# Nanobody swaps against an Acinetobacter DUF2087 domain-containing protein

Target sequence: MNTTTSEITVHQQDLLVILQRLLKKKDFTLKNLKQEEFQTCLGLASLTIPSSQILNEKDVNQALKHWLNSTGSILWIDHVELRRTLIDYGFLHRNLAGNEYQRLQLLDKHPAKTYIDLLSTMDIDVTVFKIKQQLEQQKLERMNQHMKGAH

Starting nanobody, numbered sequentially along the chain: QVQLQESGGGLVQTGGSLRLSCKASGRTSRIPRMAWSRQAPGKQREFVASIRVFSGITYYSGSVKGRFTVSRDNAKETVYLQMNDLKPEDSAVYYCAARVPSSSDADDDDYDYWGRGTQVTVSS

The predicted pose of the binder on its target:
């Protein structure tokens, strides 16, 4: 027994804070992310790729383009940069011939391992939707307060 | 921003073994690939082995496959090259290299940082 209920709850709270930070950002690239945000962002993108299949490049590109147009739309990169970054940081493997891709099961020591395991137990779409709604409500409240305070 | 320091070179007889070390320092948390290359006098530098830091996947040149093993200790931020069954043609300066991706550039095989090298001499 390696993890207690209290530790799971702390990791879930940390993940939700990271997700909120990521989804609040504007006009960012992967270079500008702190380490936890960087790893969590890549982990989210990787989960759009089916884990049990060997895929060709077209299918991987389609999944990543879809993600960049939905959950990942705040990220200012193209699908080619995202795909190569996922390979470099251990989320995705491309064979030597370059025609087969497979989502990797992360090593236990991988910096994203704990958060990806938690993300895999969540309804990610619902969670992201709720956070985006909260951020939009906060934006509207700030606009209303600014307009009331204007001279 | 990244410094690499090789060690462990020396003189060894044919059939012997050496273990090279490469310690990385500076801003190392974003290094996804590390590699060993070597250069003998009068020859071009050649690829020996590489490791993908986050997946553990390794690659070897045909001339060393089965004899050399690349590995990494993440806690020490150190990459190793275990060289077994050494031959006189393995004699070279061995260089450690690191790749830090900065973009989606198609030339992902280039390495951004290099160490000073360590001499390996295999005697008959």
């Amino acid at each position: 027994m390696n993890t207690t209920t209290s530790e799971i709850t702390v990791h879930q709270q940390d993940l939700l804070v990271i997700l909120q930070r990521l989804l609040k950002k504007k006009d960012f690239t992967l270079k500008n992310l702190k380490q936890e945000e960087f790893q969590t962002c890549l982990g989210l993108a990787s989960l759009t790729i089916p884990s049990s299949q060997i895929l060709n490049e077209k299918d991987v590109n389609q999944a990543l383009k879809h993600w960049l147009n939905s959950t990942g739309s705040i990220l200012w990169i193209d699908h080619v940069e995202l795909r190569r970054t996922l390979i470099d940081y251990g989320f995705l493997h491309r064979n030597l011939a370059g025609n087969e891709y497979q989502r990797l099961q992360l090593l236990d020591k991988h910096p994203a391992k704990t958060y990806i395991d938690l993300l895999s137990t969540m309804d990610i779409d619902v969670t992201v939707f709720k956070i985006k709604q909260q951020l939009e409500q906060q934006k509207l409240e700030r606009m209303n307060q600014h307009m009331k305070g204007a001279h | 921003q990244v410094q690499l320091q090789e060690s462990g070179g020396g003189l060894v007889q044919t059939g012997g073994s050496l273990r090279l070390s490469c310690k990385a320092s500076g801003r190392t948390s974003r290094i996804p690939r590390m590699a060993w290359s070597r250069q003998a006098p009068g020859k071009q530098r050649e690829f020996v082995a590489s490791i993908r830091v986050f997946s553990g996947i390794t690659y070897y040149s045909g001339s060393v496959k089965g004899r050399f093993t690349v590995s990494r200790d993440n806690a020490k931020e150190t990459v190793y090259l275990q060289m077994n069954d050494l031959k006189p043609e393995d004699s070279a300066v061995y260089y450690c290299a690191a790749r830090v991706p900065s973009s989606s550039d198609a030339d992902d095989d280039d390495y951004d940082y290099w160490g000073r090298g360590t001499q390996v001499t295999v005697s008959s």

Every structure and outcome here is computed by a prediction model, and none was measured.

## Step 1: P32R/F54H

If P32R/F54H were the only difference from the starting nanobody, our baseline, would binding remain the same?

Prediction: No, it would fall sharply. In the baseline, P32 in CDR1 rests against target D88 and Y89, and F54 in CDR2 against target Y89, H110 and P111. The variant cannot be placed reliably on the target. A long, charged arginine and a smaller, more polar histidine may both fit poorly around Y89, but their effects cannot be separated.

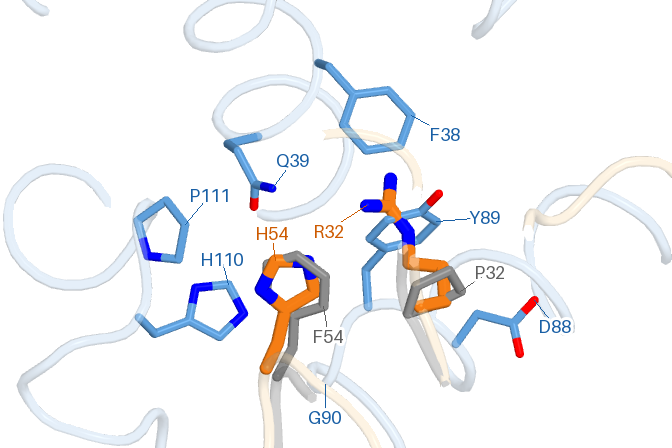
P32R/F54H laid onto the earlier pose near target D88, Y89 and P111, with old side chains gray, new ones orange and target residues blue. Throughout, dashed lines are the polar contacts of just the one model drawn; only those that persist from model to model count as bonds in the text.

## Step 2: F54V/S55V/D105Y

Is F54V/S55V/D105Y favourable or unfavourable for binding?

Prediction: Unfavourable, and no dependable pose emerges. In the baseline, S55 in CDR2 only grazes target G90, L104 and L107, and D105 in CDR3 grazes target R84. F54 has more to lose, so replacing its broad ring with a short valine is the likeliest cause.

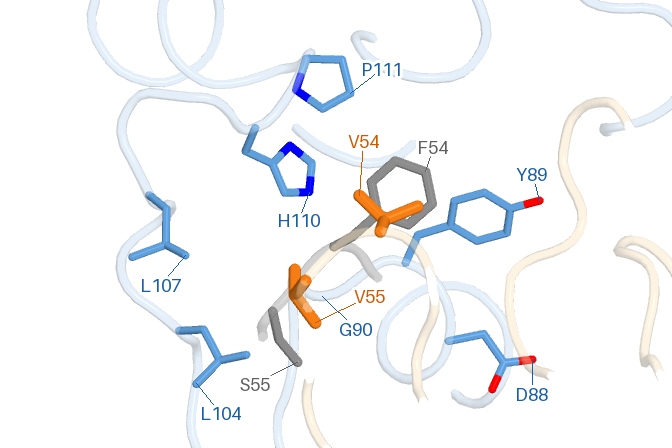
F54V and S55V beside target Y89, G90, L107 and P111.

## Step 3: R30K/F54I/Y59S

Is the R30K/F54I/Y59S variant a weaker or stronger partner for the target?

Prediction: Much weaker, it appears, with no settled position on the target. Baseline R30 in CDR1 lies against target F38 and hydrogen-bonds to target Q35, the L33 backbone and, through its own backbone, Y89. Y59 in CDR2 leans on target L96. Lysine keeps the charge but lacks arginine's forked tip, and the other swaps remove aromatic rings, so any of them could contribute.

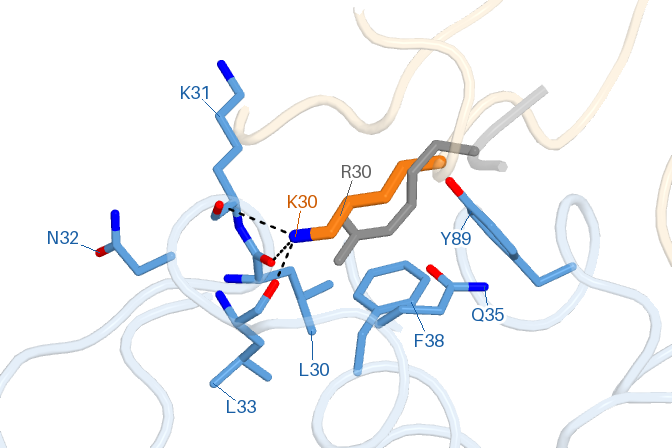
R30K beside target L33, Q35, F38 and Y89.

## Step 4: F54Q

Would F54Q be a setback for this binder?

Prediction: Yes, binding worsens greatly, and the model finds no convincing pose. This swap stands alone, so position 54 is responsible. A flexible, polar glutamine probably cannot replace the flat, nonpolar face that phenylalanine offers target Y89, H110 and P111.

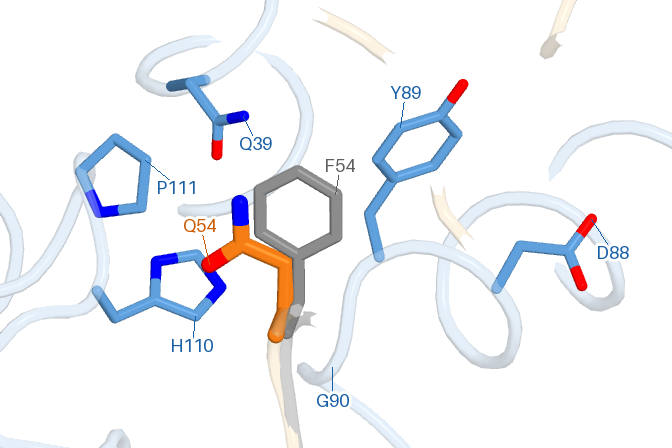
F54Q laid onto the earlier pose near target Y89, H110 and P111.

## Step 5: G56D

Is binding to the target preserved, improved or reduced following G56D?

Prediction: Improved. G56 in CDR2 only brushes target L107, whereas D56 sits against it and forms a salt bridge with target K109. Adding a side chain, with a charge opposite to the lysine's, plausibly explains the gain. G56D joins the baseline.

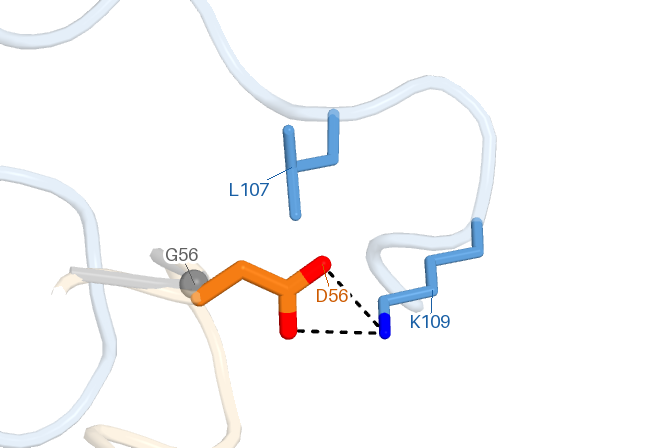
G56D beside target L107 and K109.

## Step 6: R30I/D105W

If R30I/D105W were the only difference from the baseline, would binding remain the same?

Prediction: No, it would decrease. I30 keeps the backbone hydrogen bond to target Y89 but gives up arginine's contacts with target L33, Q35 and F38. W105, despite its size, only skims target E81 and R84. The variant seems to shed contacts with little in return, though either swap could be responsible.

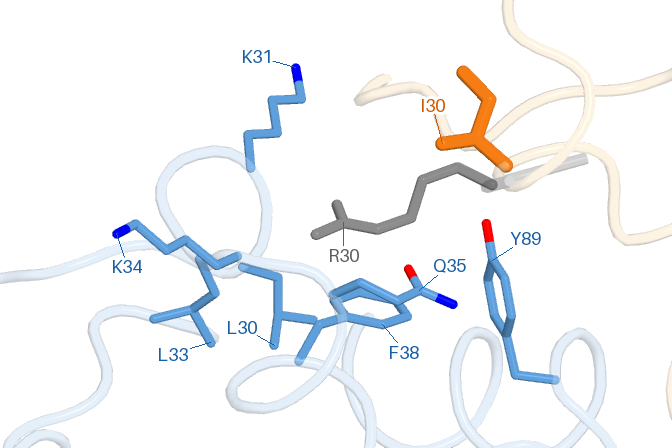
R30I beside target L33, Q35, F38 and Y89.

## Step 7: R30I/F54I

Is R30I/F54I favourable or unfavourable for binding?

Prediction: Strongly unfavourable, with no reliable pose. R30I retained a pose in step 6, which casts suspicion on F54I. Baseline F54 lies against target Y89 and P111, and a branched isoleucine, though hydrophobic, may be the wrong shape to cover them.

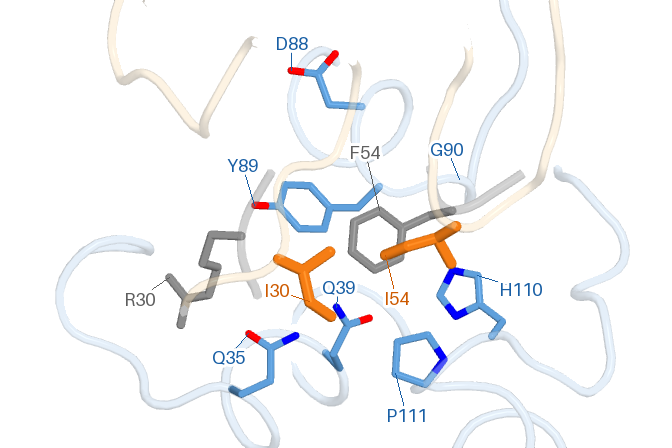
F54I and R30I with target Q35, Y89, H110 and P111.

## Step 8: P32V/F54Y

Is the P32V/F54Y variant a weaker or stronger partner for the target?

Prediction: Stronger, it appears. V32 takes over proline's place against target D88 and Y89. Y54 keeps a six-membered ring against target Y89 and P111 and also reaches H110, as F54 did at the start. Both swaps roughly conserve size, which probably suits this patch, but neither can be credited alone. The gain comes even though binder R30 loses its contacts with target L33, F38 and Y89, so those look dispensable here. Both swaps enter the baseline.

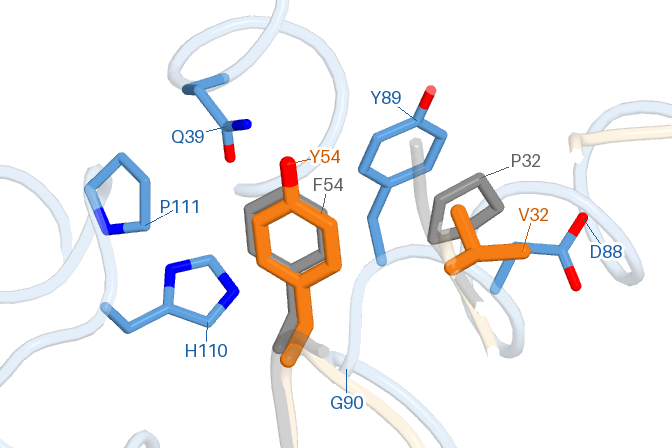
F54Y and P32V beside target D88, Y89, H110 and P111.

## Step 9: S102N

Would S102N be a setback for this binder?

Prediction: No, more like standing still. S102 in CDR3 is only marginally in touch with target R84 and D88, and N102 makes no lasting contact. Little seems to be at stake, and the baseline keeps serine.

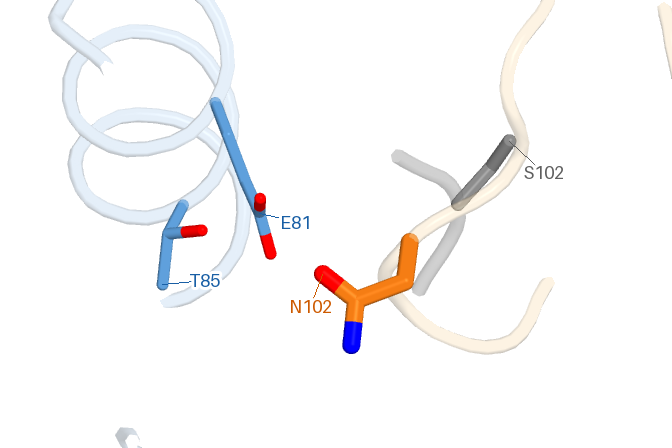
S102N with target E81 and T85.

## Step 10: V32A/Y54I

Is binding to the target preserved, improved or reduced following V32A/Y54I?

Prediction: Greatly reduced, and the pose becomes uncertain. Baseline V32 and Y54 both press on target Y89. Alanine offers less surface, and isoleucine removes the ring. Every variant with I54 has fared badly, so this says little about alanine on its own.

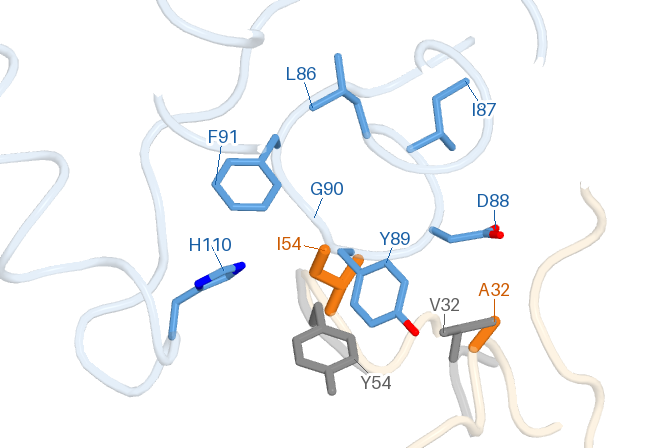
Y54I and V32A laid onto the earlier pose near target D88, Y89 and H110.

## Step 11: Y59Q/S104R

If Y59Q/S104R were the only difference from the baseline, would binding remain the same?

Prediction: No, it would increase. Q59 keeps tyrosine's contact with target L96 and adds a hydrogen bond to the backbone of target R94, a strand residue and a natural partner for an amide. In CDR3, R104 has no persistent contact, and binder A106 now makes the backbone hydrogen bond to target R84 that S104 made.

Binder R99 also replaces R52 in a salt bridge with target D88, and framework F47 meets target L96. The gain may come from the new bond at Q59, from this rearrangement or from both. The baseline takes both swaps.

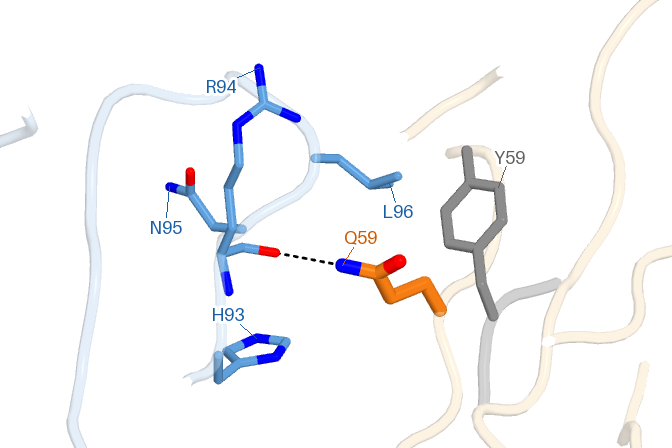
Y59Q beside target H93, R94 and L96.

## Step 12: V32R/D107Y

Is V32R/D107Y favourable or unfavourable for binding?

Prediction: Strongly unfavourable, leaving no trustworthy pose. Baseline D107 in CDR3 only brushes target R84, while V32 nestles against target D88 and Y89. Arginine might seem a good partner for D88, but as in step 1 it may be too bulky here. Neither step tests it alone.

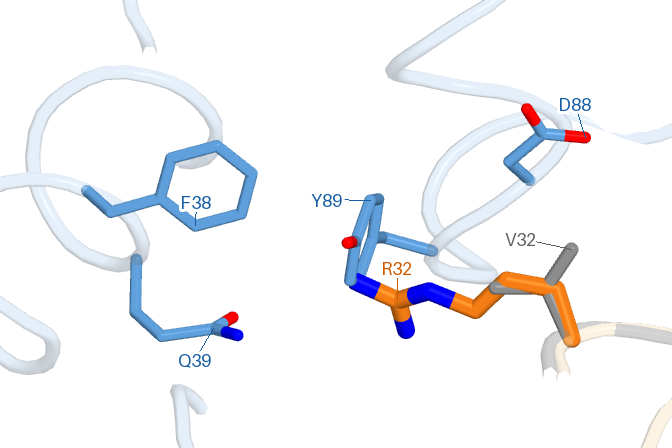
V32R laid onto the earlier pose near target F38, D88 and Y89.

## Step 13: S103G/D105S/Y111F

Is the S103G/D105S/Y111F variant a weaker or stronger partner for the target?

Prediction: Stronger, it appears, though the swapped CDR3 residues' own contacts do not explain why. Position 103 trades a glancing contact with target K31 for one with E81, position 105 still grazes target R84, and position 111 has no steady contact before or after. However, binder R99 and P101 now settle against target D88, so the loop may seat itself better. All three swaps are carried forward.

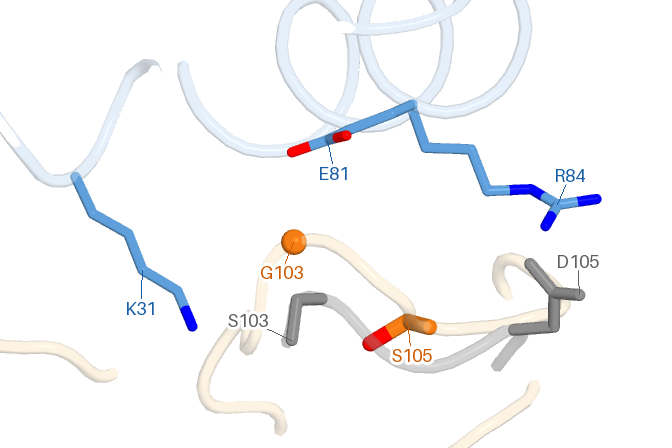
D105S and S103G with target K31, E81 and R84.

## Step 14: R33D

Would R33D be a setback for this binder?

Prediction: Yes, binding worsens greatly. R33 in CDR1 only skims target L96, and D33 makes no stable contact, but the effects spread. Binder Q59 loses its hydrogen bond to target R94, and binder R99 and P101 no longer nestle against target D88. R99 comes close to the like-charged target R84, and a new salt bridge from binder D109 to R84 does not compensate. R33 probably helps organise the binding loops, a role that charge reversal would upset.

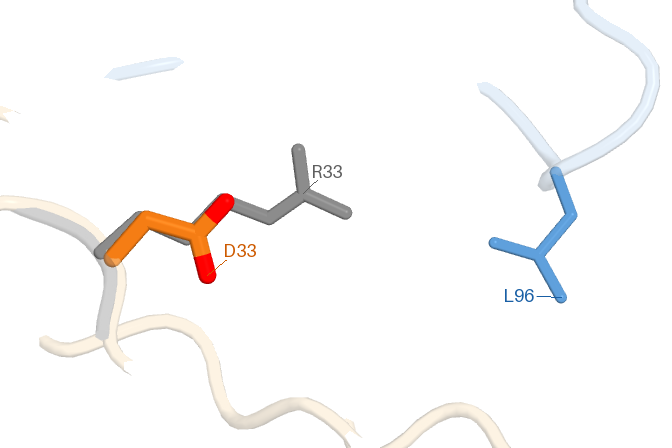
R33D with target L96.

## Step 15: V32T/A106Q

Is binding to the target preserved, improved or reduced following V32T/A106Q?

Prediction: Preserved. T32, shaped much like valine, stays against target D88 and Y89 and adds a hydrogen bond to D88, while binder P101 loses contact with target Y89. These changes may offset each other. Q106 keeps alanine's hydrogen bond to target R84, which uses the binder's backbone. The baseline is unchanged.

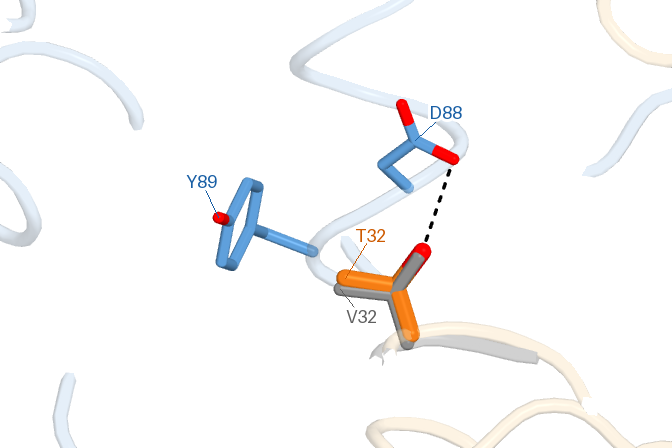
V32T beside target D88 and Y89.

## The final design

The best design comes from step 13 and carries P32V/F54Y/G56D/Y59Q/S103G/S104R/D105S/Y111F. It has a confidently modelled interface and is predicted to bind far better than the starting nanobody.

Final sequence: QVQLQESGGGLVQTGGSLRLSCKASGRTSRIVRMAWSRQAPGKQREFVASIRVYSDITQYSGSVKGRFTVSRDNAKETVYLQMNDLKPEDSAVYYCAARVPSGRSADDDDFDYWGRGTQVTVSS

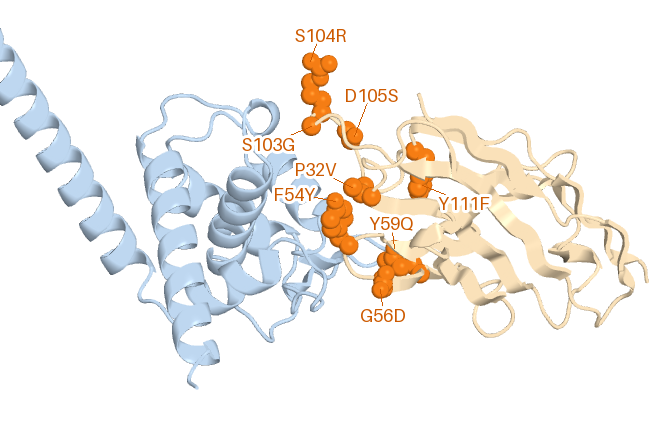
The whole final complex, with the target pale blue, the binder pale orange and side chains that differ from the start as orange spheres.

## What does this target want from a binder?

The predictions favour close packing around target D88 and Y89. Binder position 54 does best with phenylalanine or tyrosine, covering target Y89, H110 and P111. Position 32 suits a compact proline, valine or threonine. From CDR3, R99 supplies a positive charge for target D88, P101 rests on D88 and Y89, and the backbone of residue 106 bonds to target R84.

Along the target's strand and neighbouring loops, the predictions favour glutamine at binder 59 to reach the R94 backbone, hydrophobic F47 against target L96, and I57 against target H93 and L104. Aspartate at binder 56 fits against target L107, although its salt bridge with K109 is not among the final contacts.

The predictions argue against glutamine at binder 54 and aspartate in place of R33, each costly alone. Histidine, valine or isoleucine at 54 and arginine at 32 also look best avoided, though they were tried only alongside other swaps.